Target, a glutaredoxin-like domain (DUF836) from Corynebacterium kutscheri: MQHIVELMVRETCGSCKRIAEQIRPVIKQYNAIFIIRDVDLDPALSSEFGDRVPVIVVDGEEFACWEVDNNELAQALL

Starting binder, a nanobody: QVQLQESGGGLVQAGGSLRLSCAASGNTDRILYYGWYRQAPGKERELVAGIETFGVTNYADSVKGRFTISRDNAKNTVYLQMNSLKPEDTAVYYCAVITRSSSYGLAQFDYWGQGTQVTVSS

Backbone model:
Amino acid sequence: MQHIVELMVRETCGSCKRIAEQIRPVIKQYNAIFIIRDVDLDPALSSEFGDRVPVIVVDGEEFACWEVDNNELAQALL
Amino acid sequence: QVQLQESGGGLVQAGGSLRLSCAASGNTDRILYYGWYRQAPGKERELVAGIETFGVTNYADSVKGRFTISRDNAKNTVYLQMNSLKPEDTAVYYCAVITRSSSYGLAQFDYWGQGTQVTVSS
Repeated sequence: MQHIVELMVRETCGSCKRIAEQIRPVIKQYNAIFIIRDVDLDPALSSEFGDRVPVIVVDGEEFACWEVDNNELAQALL
Repeated sequence: QVQLQESGGGLVQAGGSLRLSCAASGNTDRILYYGWYRQAPGKERELVAGIETFGVTNYADSVKGRFTISRDNAKNTVYLQMNSLKPEDTAVYYCAVITRSSSYGLAQFDYWGQGTQVTVSS
């Protein structure tokens, strides 16, 4: 099954780049689709996630926000 | 609306190479991810390779090391370089994209090209 990982970010978010780089190797290892979403380009995303970026969404369900455990993410991508 | 046009398919001998192109037009600033799919007769469509907006790629195990996806942002075009082709690579190859939408957490392939035939003879 091809998993889709979305990372909700905004330009003013200092930790968002760190989280993106942290999870990128796991996403690549499991051949998942990785999409970075700028919440400020979509009013619905800004309303839902804007105060909580970075948010990791796996297959349409929120997985984590602010911090993420790469081992737990890897298990979700099996 | 996004429109996708594939090109570069054809007939090639086993061991040969082809380069597929997918040119995007329309609201291309909405594109988050390009994927190349293929479908052989009687089989389900499978994701072969993909590339997201920051250049990160993924590949199916069956093509890893032989196929390379790349993107030319200035032309809104993605390429699939296919080397060391095998008869098993024979299929119709489709370009598809995931675009921004107002629905959160529901990323899916929104637009598809018409496909380009790749035939690898032994």

The site centres on target strands bearing hydrophobic Ile33, Phe34 and Ile35 alongside charged Glu6 and Arg37. Helices contribute Arg24 and Lys28, as well as Leu41, Leu45, Glu48 and Phe49. Numbering runs sequentially along each chain, without an antibody scheme.

All structures and outcomes here are computed, and none is measured by experiment. Each candidate edits the baseline, the best binder so far, and is compared with it.

Problem: In CDR1, Leu32 rests against target Ile35 and Arg37, and Tyr33 against target Ile33 and Ile35. In CDR3, Ser101 grazes target Arg37 and Asp42. What do L32E, Y33K and S101W do together?

Solution: Predicted affinity falls, and no reliable pose emerges. Placing charges against exposed isoleucines probably costs hydrophobic contact, though the bulky tryptophan may contribute.

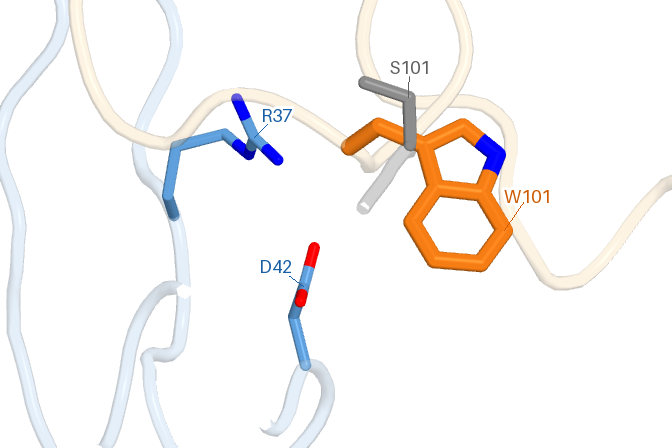
S101W beside target Arg37 and Asp42, with the old side chain gray, the new one orange and target residues blue. In every panel, a dashed line is a polar contact in that particular model; only those that persist from model to model count as bonds in the text.

Problem: Ser102 in CDR3 lightly touches target Asp42 and Ala44. How does S102D fare?

Solution: Predicted affinity is essentially unchanged, so the baseline stays. The aspartate makes no lasting contact, which may explain why its charge matters little here.

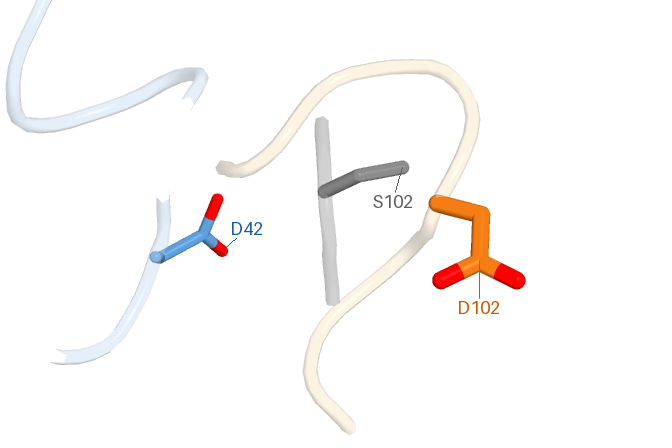
S102D near target Asp42.

Problem: Glu52 in CDR2 brushes target Phe34. In CDR3, Tyr104 lies against target Leu45, Glu48 and Phe49, and Ala107 against target Glu6. What follows from E52S, Y104G and A107R?

Solution: The candidate underperforms in silico and cannot be placed with confidence. Arginine might pair with target Glu6 but may be too large for alanine's place; the individual effects are unresolved.

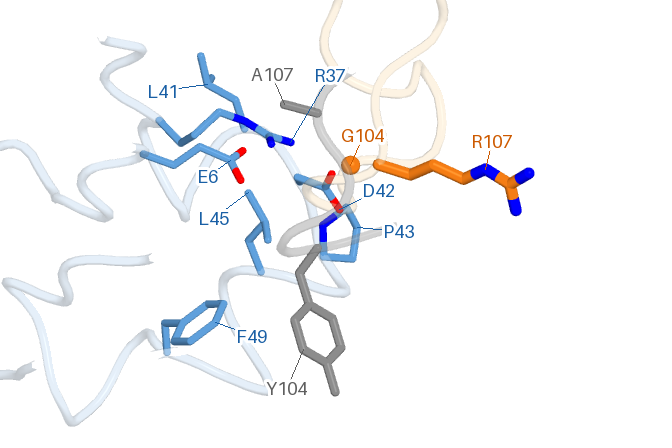
A107R and Y104G with target Glu6, Arg37, Leu45 and Phe49.

Problem: Binder Ser102 still skims target Asp42 and Ala44, and binder Tyr104 covers target Leu45, Glu48 and Phe49. What happens with S102D plus Y104G?

Solution: This is a better predicted binder, and both edits enter the baseline. Gly104 only grazes target Asp42 and Ala44, and Asp102 has no steady partner. Binder Ala107 gains a backbone hydrogen bond to target Glu6, while binder Phe54 loses its packing against target Ile36. Since S102D alone is neutral, glycine is the likely cause, perhaps letting CDR3 settle differently.

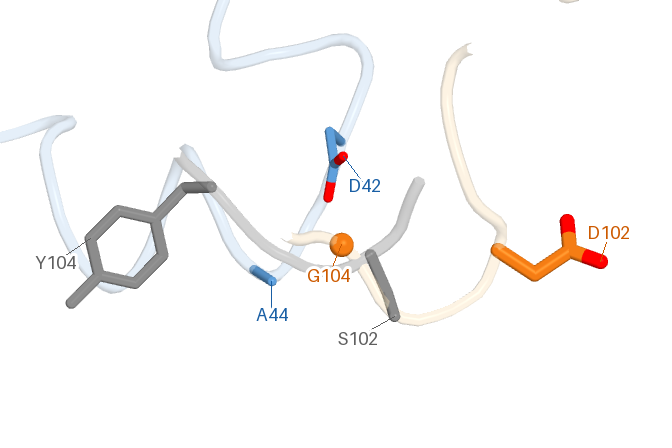
Y104G and S102D beside target Asp42 and Ala44.

Problem: In CDR3, Gly104 brushes target Asp42 and Ala44, and Leu106 sits against target Glu6 and Gly60. How do G104R and L106H fare?

Solution: The pair is expected to reduce affinity. Arg104 merely skims target Ala44, Leu45, Glu48 and Phe49, and His106 keeps only target Gly60. Lost leucine packing may be the cost.

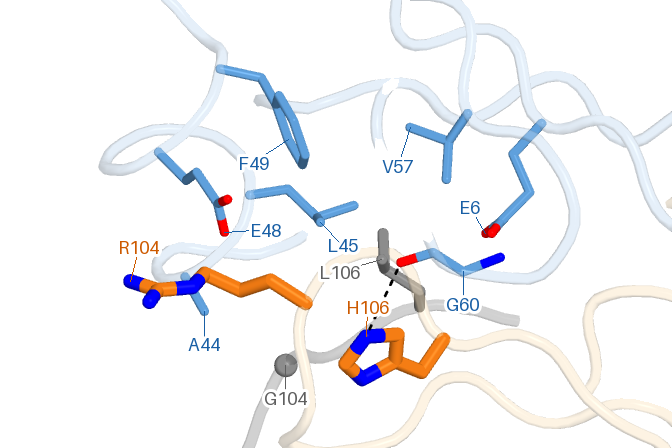
L106H and G104R with target Glu6, Leu45, Glu48 and Gly60.

Problem: Binder Tyr33 contacts target Ile33 and Ile35, binder Ile98 also meets Ile35, and binder Ala107 hydrogen-bonds through its backbone to target Glu6. What do Y33G, I98M and A107I do?

Solution: Predicted affinity falls sharply, with no dependable pose. Removing the aromatic ring plausibly uncovers the target's isoleucines, and the other edits may add crowding.

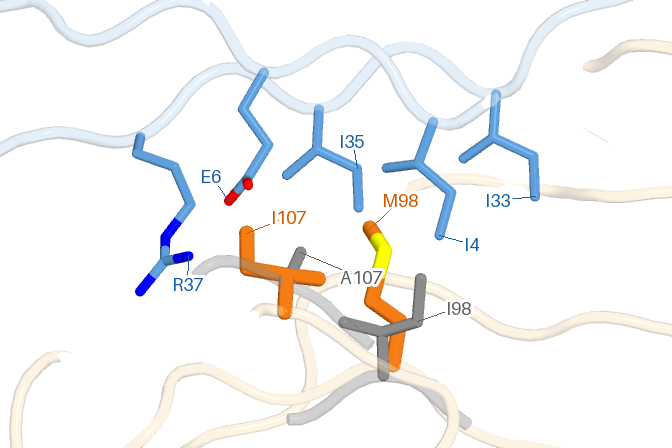
A107I and I98M with target Ile4, Glu6, Ile33 and Ile35.

Problem: Binder Tyr33 covers target Ile33 and Ile35, Gly104 grazes target Asp42 and Ala44, and Leu106 meets target Glu6 and Gly60. What about Y33R, G104L and L106N?

Solution: The candidate is far inferior by the score, and its placement is uncertain. Two packing residues become much more polar, a likely but unisolated cause.

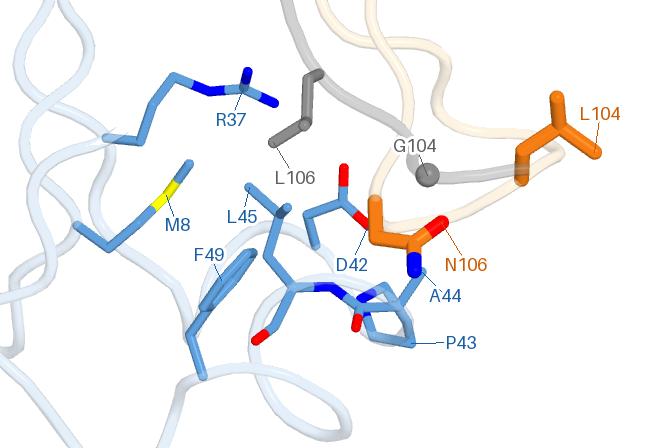
L106N and G104L with target Met8, Arg37, Leu45 and Phe49.

Problem: Binder Leu32 nestles against target Ile35 and Arg37. What does L32Y do alone?

Solution: It yields a poorer predicted binder with no trustworthy pose. The spot seems to suit a compact aliphatic side chain better than a long, rigid ring.

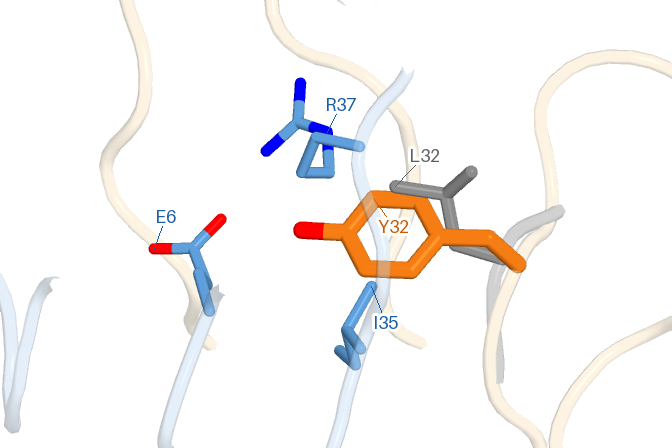
L32Y beside target Glu6, Ile35 and Arg37.

Problem: Binder Leu32 meets target Ile35 and Arg37, Gly104 brushes target Asp42 and Ala44, and Leu106 touches target Glu6 and Gly60. How do L32F, G104D and L106V fare?

Solution: Together they underperform in silico, leaving the pose unresolved. A ring at position 32 may again fit badly, though the shorter valine or an acid near target Asp42 could also matter.

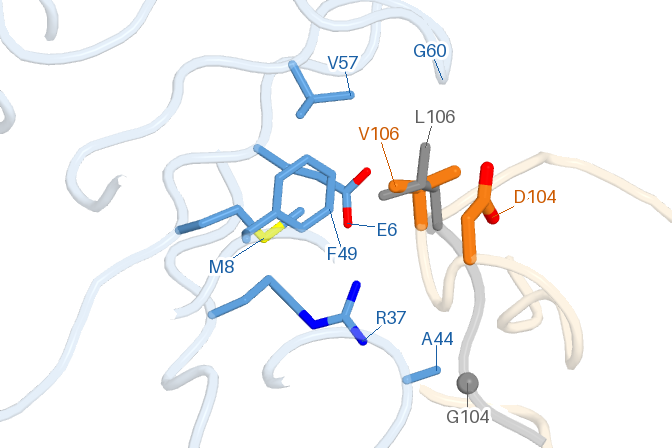
L106V and G104D with target Glu6, Met8, Ala44 and Phe49.

Problem: In CDR3, Ile98 leans on target Ile35, Gly105 grazes target Arg37, and Gln108 grazes target Ile4. What follows from I98L, G105V and Q108E?

Solution: Predicted affinity falls. Leu98 shifts to target Ile4 and Ile33, Val105 only brushes target Arg37 and Phe49, and Glu108 finds no stable partner. Leaving target Ile35 or stiffening the loop could be responsible.

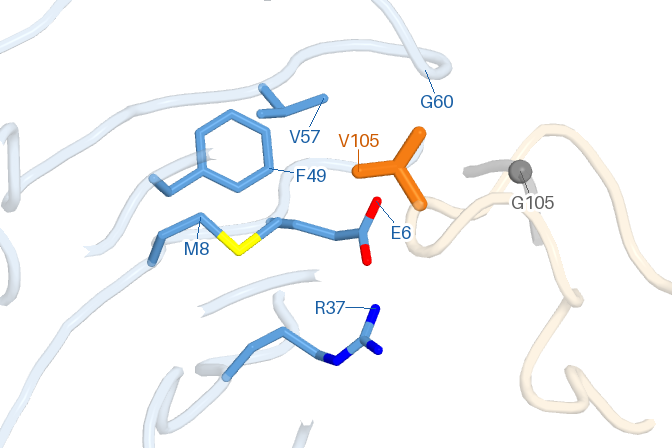
G105V with target Met8, Arg37 and Phe49.

Problem: Val56 in CDR2 has no persistent target contact in this baseline. What does V56D do?

Solution: Predicted affinity rises, and the edit is kept. Asp56 forms a salt bridge with target Arg24, and binder Thr57 gains a backbone hydrogen bond to target Lys28. An acid appears to complement this basic helix.

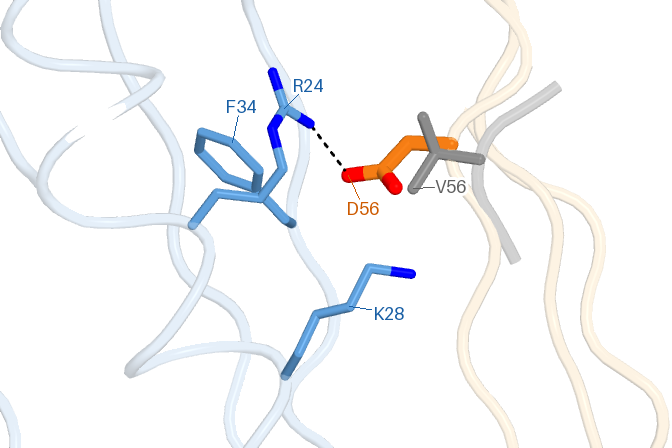
V56D with target Arg24, Lys28 and Phe34.

Problem: In CDR3, Arg100 makes glancing contact with target Arg37 and Leu41, and Phe109 rests on target Ile33. How do R100N and F109P fare?

Solution: The candidate greatly outperforms the baseline in silico and replaces it. Asn100 fits against target Arg37, Asp38 and Leu41, making a backbone hydrogen bond to Arg37 and bonding to the backbone of Asp38. Pro109 has no steady contact. Binder Arg30 now reaches target Leu41, and binder Glu52 bonds to the backbone of target Phe34, although hydrogen bonds to target Lys28 and Asn31 disappear. A small neutral amide probably suits the surroundings of Arg37 better than another positive charge, but proline may also help by shaping the loop.

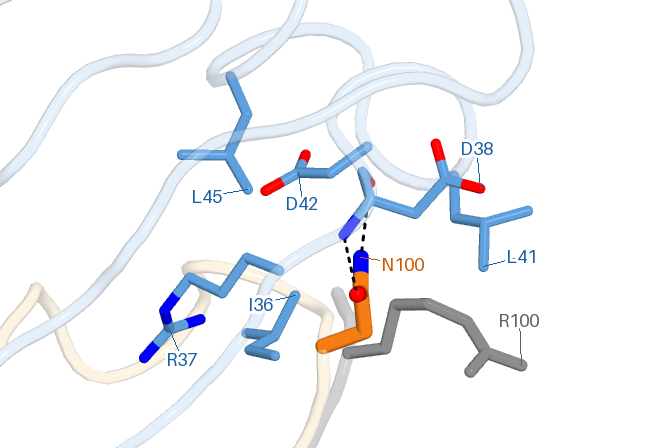
R100N with target Arg37, Asp38 and Leu41.

Problem: Binder Asn100 hydrogen-bonds to target Arg37 and Asp38 and touches target Leu41. What does N100H do?

Solution: It is expected to reduce affinity greatly. His100 retains only target Leu41, and the new contacts of binder Arg30 and Glu52 vanish. This single edit suggests that asparagine's size and bonding geometry help seat the wider interface.

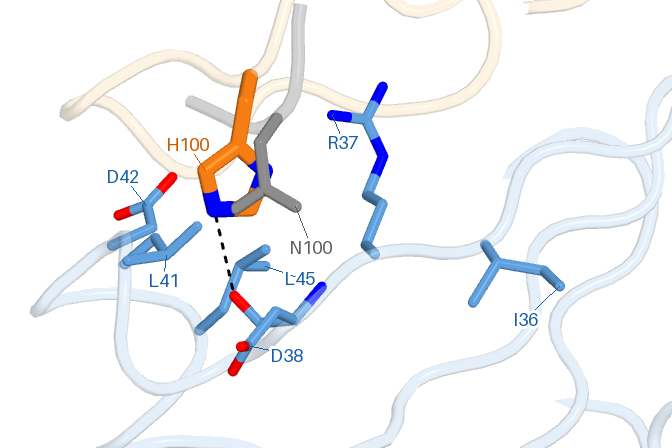
N100H with target Arg37, Asp38 and Leu41.

Problem: Arg30 in CDR1 touches target Leu41, and binder Leu106 now sits among target Glu6, Met8, Arg37 and Phe49. What about R30F with L106Y?

Solution: The result is a much poorer predicted binder. Phe30 holds no contact, and Tyr106 only skims target Glu6, Arg37 and Gly60. Binder Glu52 loses target Phe34, and binder Asn100 loses its bond to target Arg37. Tyrosine may be too large for leucine's niche, though neither edit is tested alone.

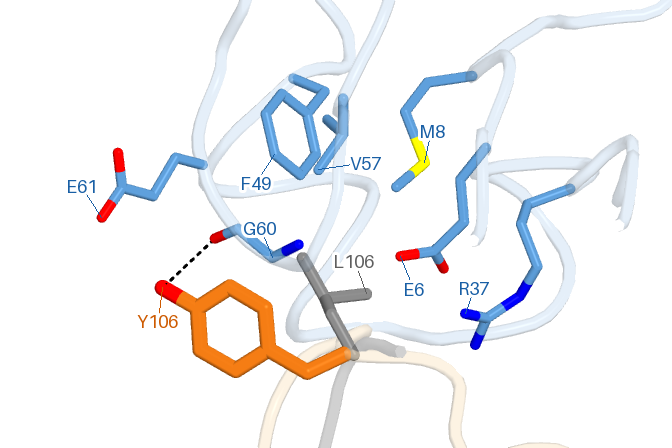
L106Y with target Glu6, Met8, Arg37 and Phe49.

Problem: Binder Arg30 contacts target Leu41, and Phe54 brushes target Arg24 and Ile36. Binder Asp102 touches target Leu45 and makes a backbone hydrogen bond to the similarly charged target Asp42. What do R30H, F54D and D102R do?

Solution: The candidate is superior by the score, and all three edits carry forward. His30 keeps target Leu41, and Asp54 forms a salt bridge with target Arg24. Arg102 retains the backbone bond, lies along target Ala44 and Leu45, and pairs with target Glu48. Better charge matching at both helices is the likely reason, with credit undivided.

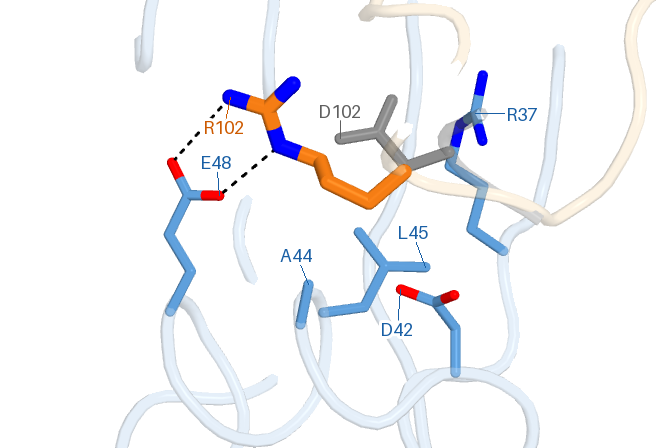
D102R with target Asp42, Ala44, Leu45 and Glu48.

Problem: Binder Asp56 now forms a salt bridge with target Lys28, while Asn100 bonds to target Arg37 and Asp38. What follows from D56N and N100Y?

Solution: Predicted affinity falls steeply, and the binder shifts. Asn56 touches target Arg24 without a salt bridge, and Tyr100 keeps the backbone bond to target Arg37 but loses Asp38. New salt bridges elsewhere apparently cannot offset the lost charge and close fit.

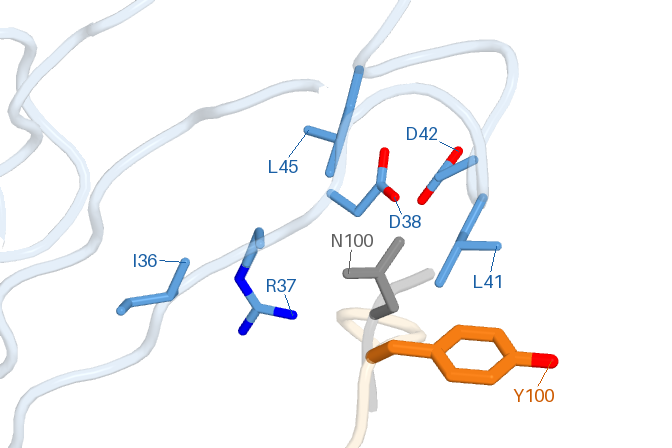
N100Y with target Arg37, Asp38 and Leu41.

Problem: Binder Glu52 pairs with target Lys28 and bonds to the backbone of target Phe34, while binder Ile98 rests on target Ile35. How do E52S and I98L fare?

Solution: They are inferior by the score. Leu98 keeps its contact, but Ser52 only grazes target Phe34, and binder Asp56 replaces Asp54 as the partner of target Arg24. Serine probably lacks the reach and charge to stand in for glutamate.

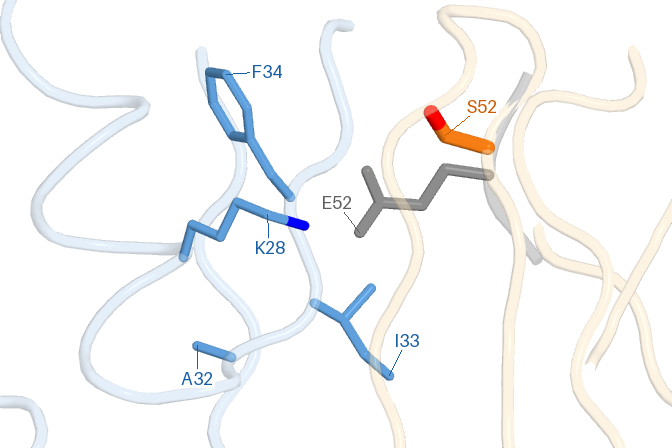
E52S with target Lys28 and Phe34.

Problem: Asn58 in CDR2 lies against target Ile33. In CDR3, Ile98 meets target Ile35, and Thr99 makes a backbone hydrogen bond to target Arg37. What do N58D, I98L and T99S do?

Solution: The candidate underperforms heavily in silico. All three contacts persist, so they do not explain the result. A charge beside hydrophobic target Ile33, or lost beta-branching in CDR3, might contribute.

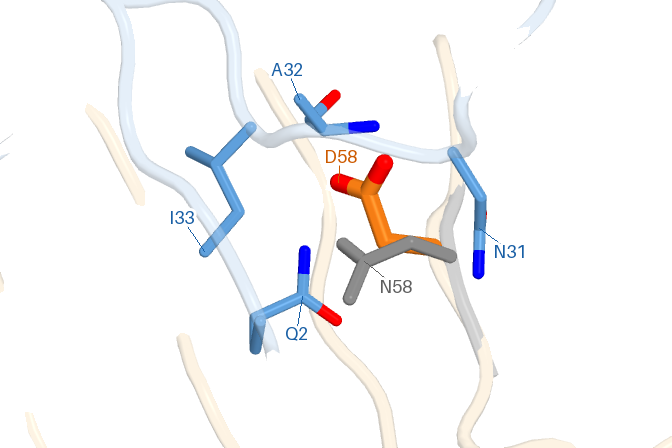
N58D with target Gln2, Asn31 and Ile33.

Problem: Binder Gly105 lightly touches target Arg37, as binder Gln108 does target Ile4. What happens with G105T and Q108G?

Solution: These edits are expected to reduce affinity. Thr105 has no steady contact, and Gly108 still grazes target Ile4. Between them, Leu106 loses target Arg37, and Ala107 loses target Ile4 and its bond to target Glu6. Moving the glycine may reshape this stretch of loop.

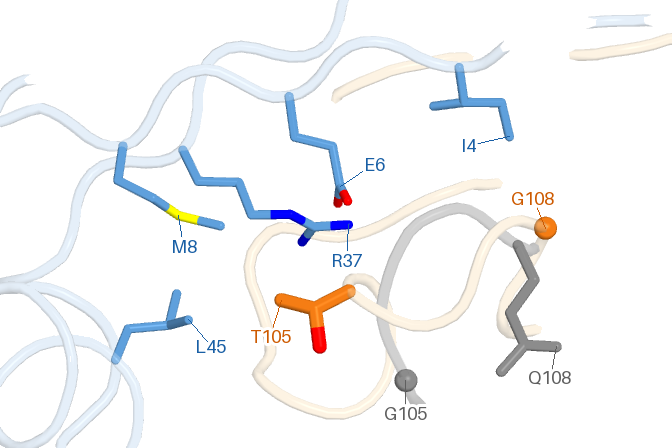
G105T and Q108G with target Ile4, Glu6 and Arg37.

The best design overall is the baseline carrying R30H, F54D, V56D, R100N, S102R, Y104G and F109P relative to the start. It is a far better predicted binder than the starting nanobody, with a confidently modelled interface.

Its sequence: QVQLQESGGGLVQAGGSLRLSCAASGNTDHILYYGWYRQAPGKERELVAGIETDGDTNYADSVKGRFTISRDNAKNTVYLQMNSLKPEDTAVYYCAVITNSRSGGLAQPDYWGQGTQVTVSS

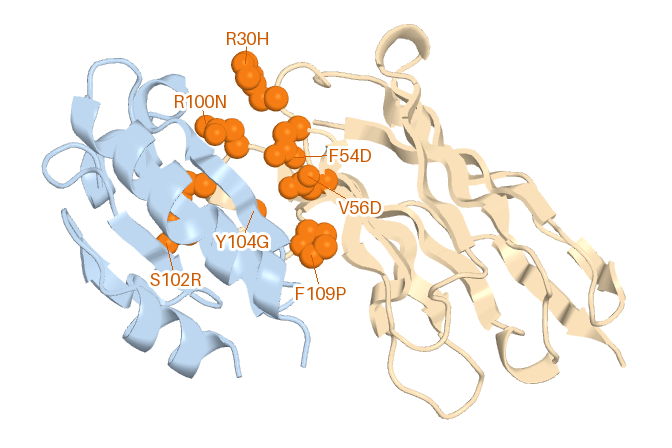
The final complex, with the target pale blue, the binder pale orange and side chains that differ from the start as orange spheres.

The predictions favor a hydrophobic centre, with binder Leu32, Tyr33, Leu47 and Ile98 covering target Ile33 and Ile35, and binder Leu106 tucked against target Met8 and Phe49. In CDR3, they favor a small amide at 100, backbone hydrogen bonds from positions 99 to 101 to target Arg37 and from Ala107 to target Glu6, and probably glycines at 104 and 105. Around this centre, they favor complementary charges: acids at binder 52, 54 and 56 facing target Arg24 and Lys28, and arginine at 102 facing target Glu48.

They disfavor rings at binder 32 and 100. On the weaker evidence of combined edits, they also disfavor replacing binder Tyr33, Ile98 or Leu106, removing the acids at 52 and 56, and placing charges against the target's isoleucines.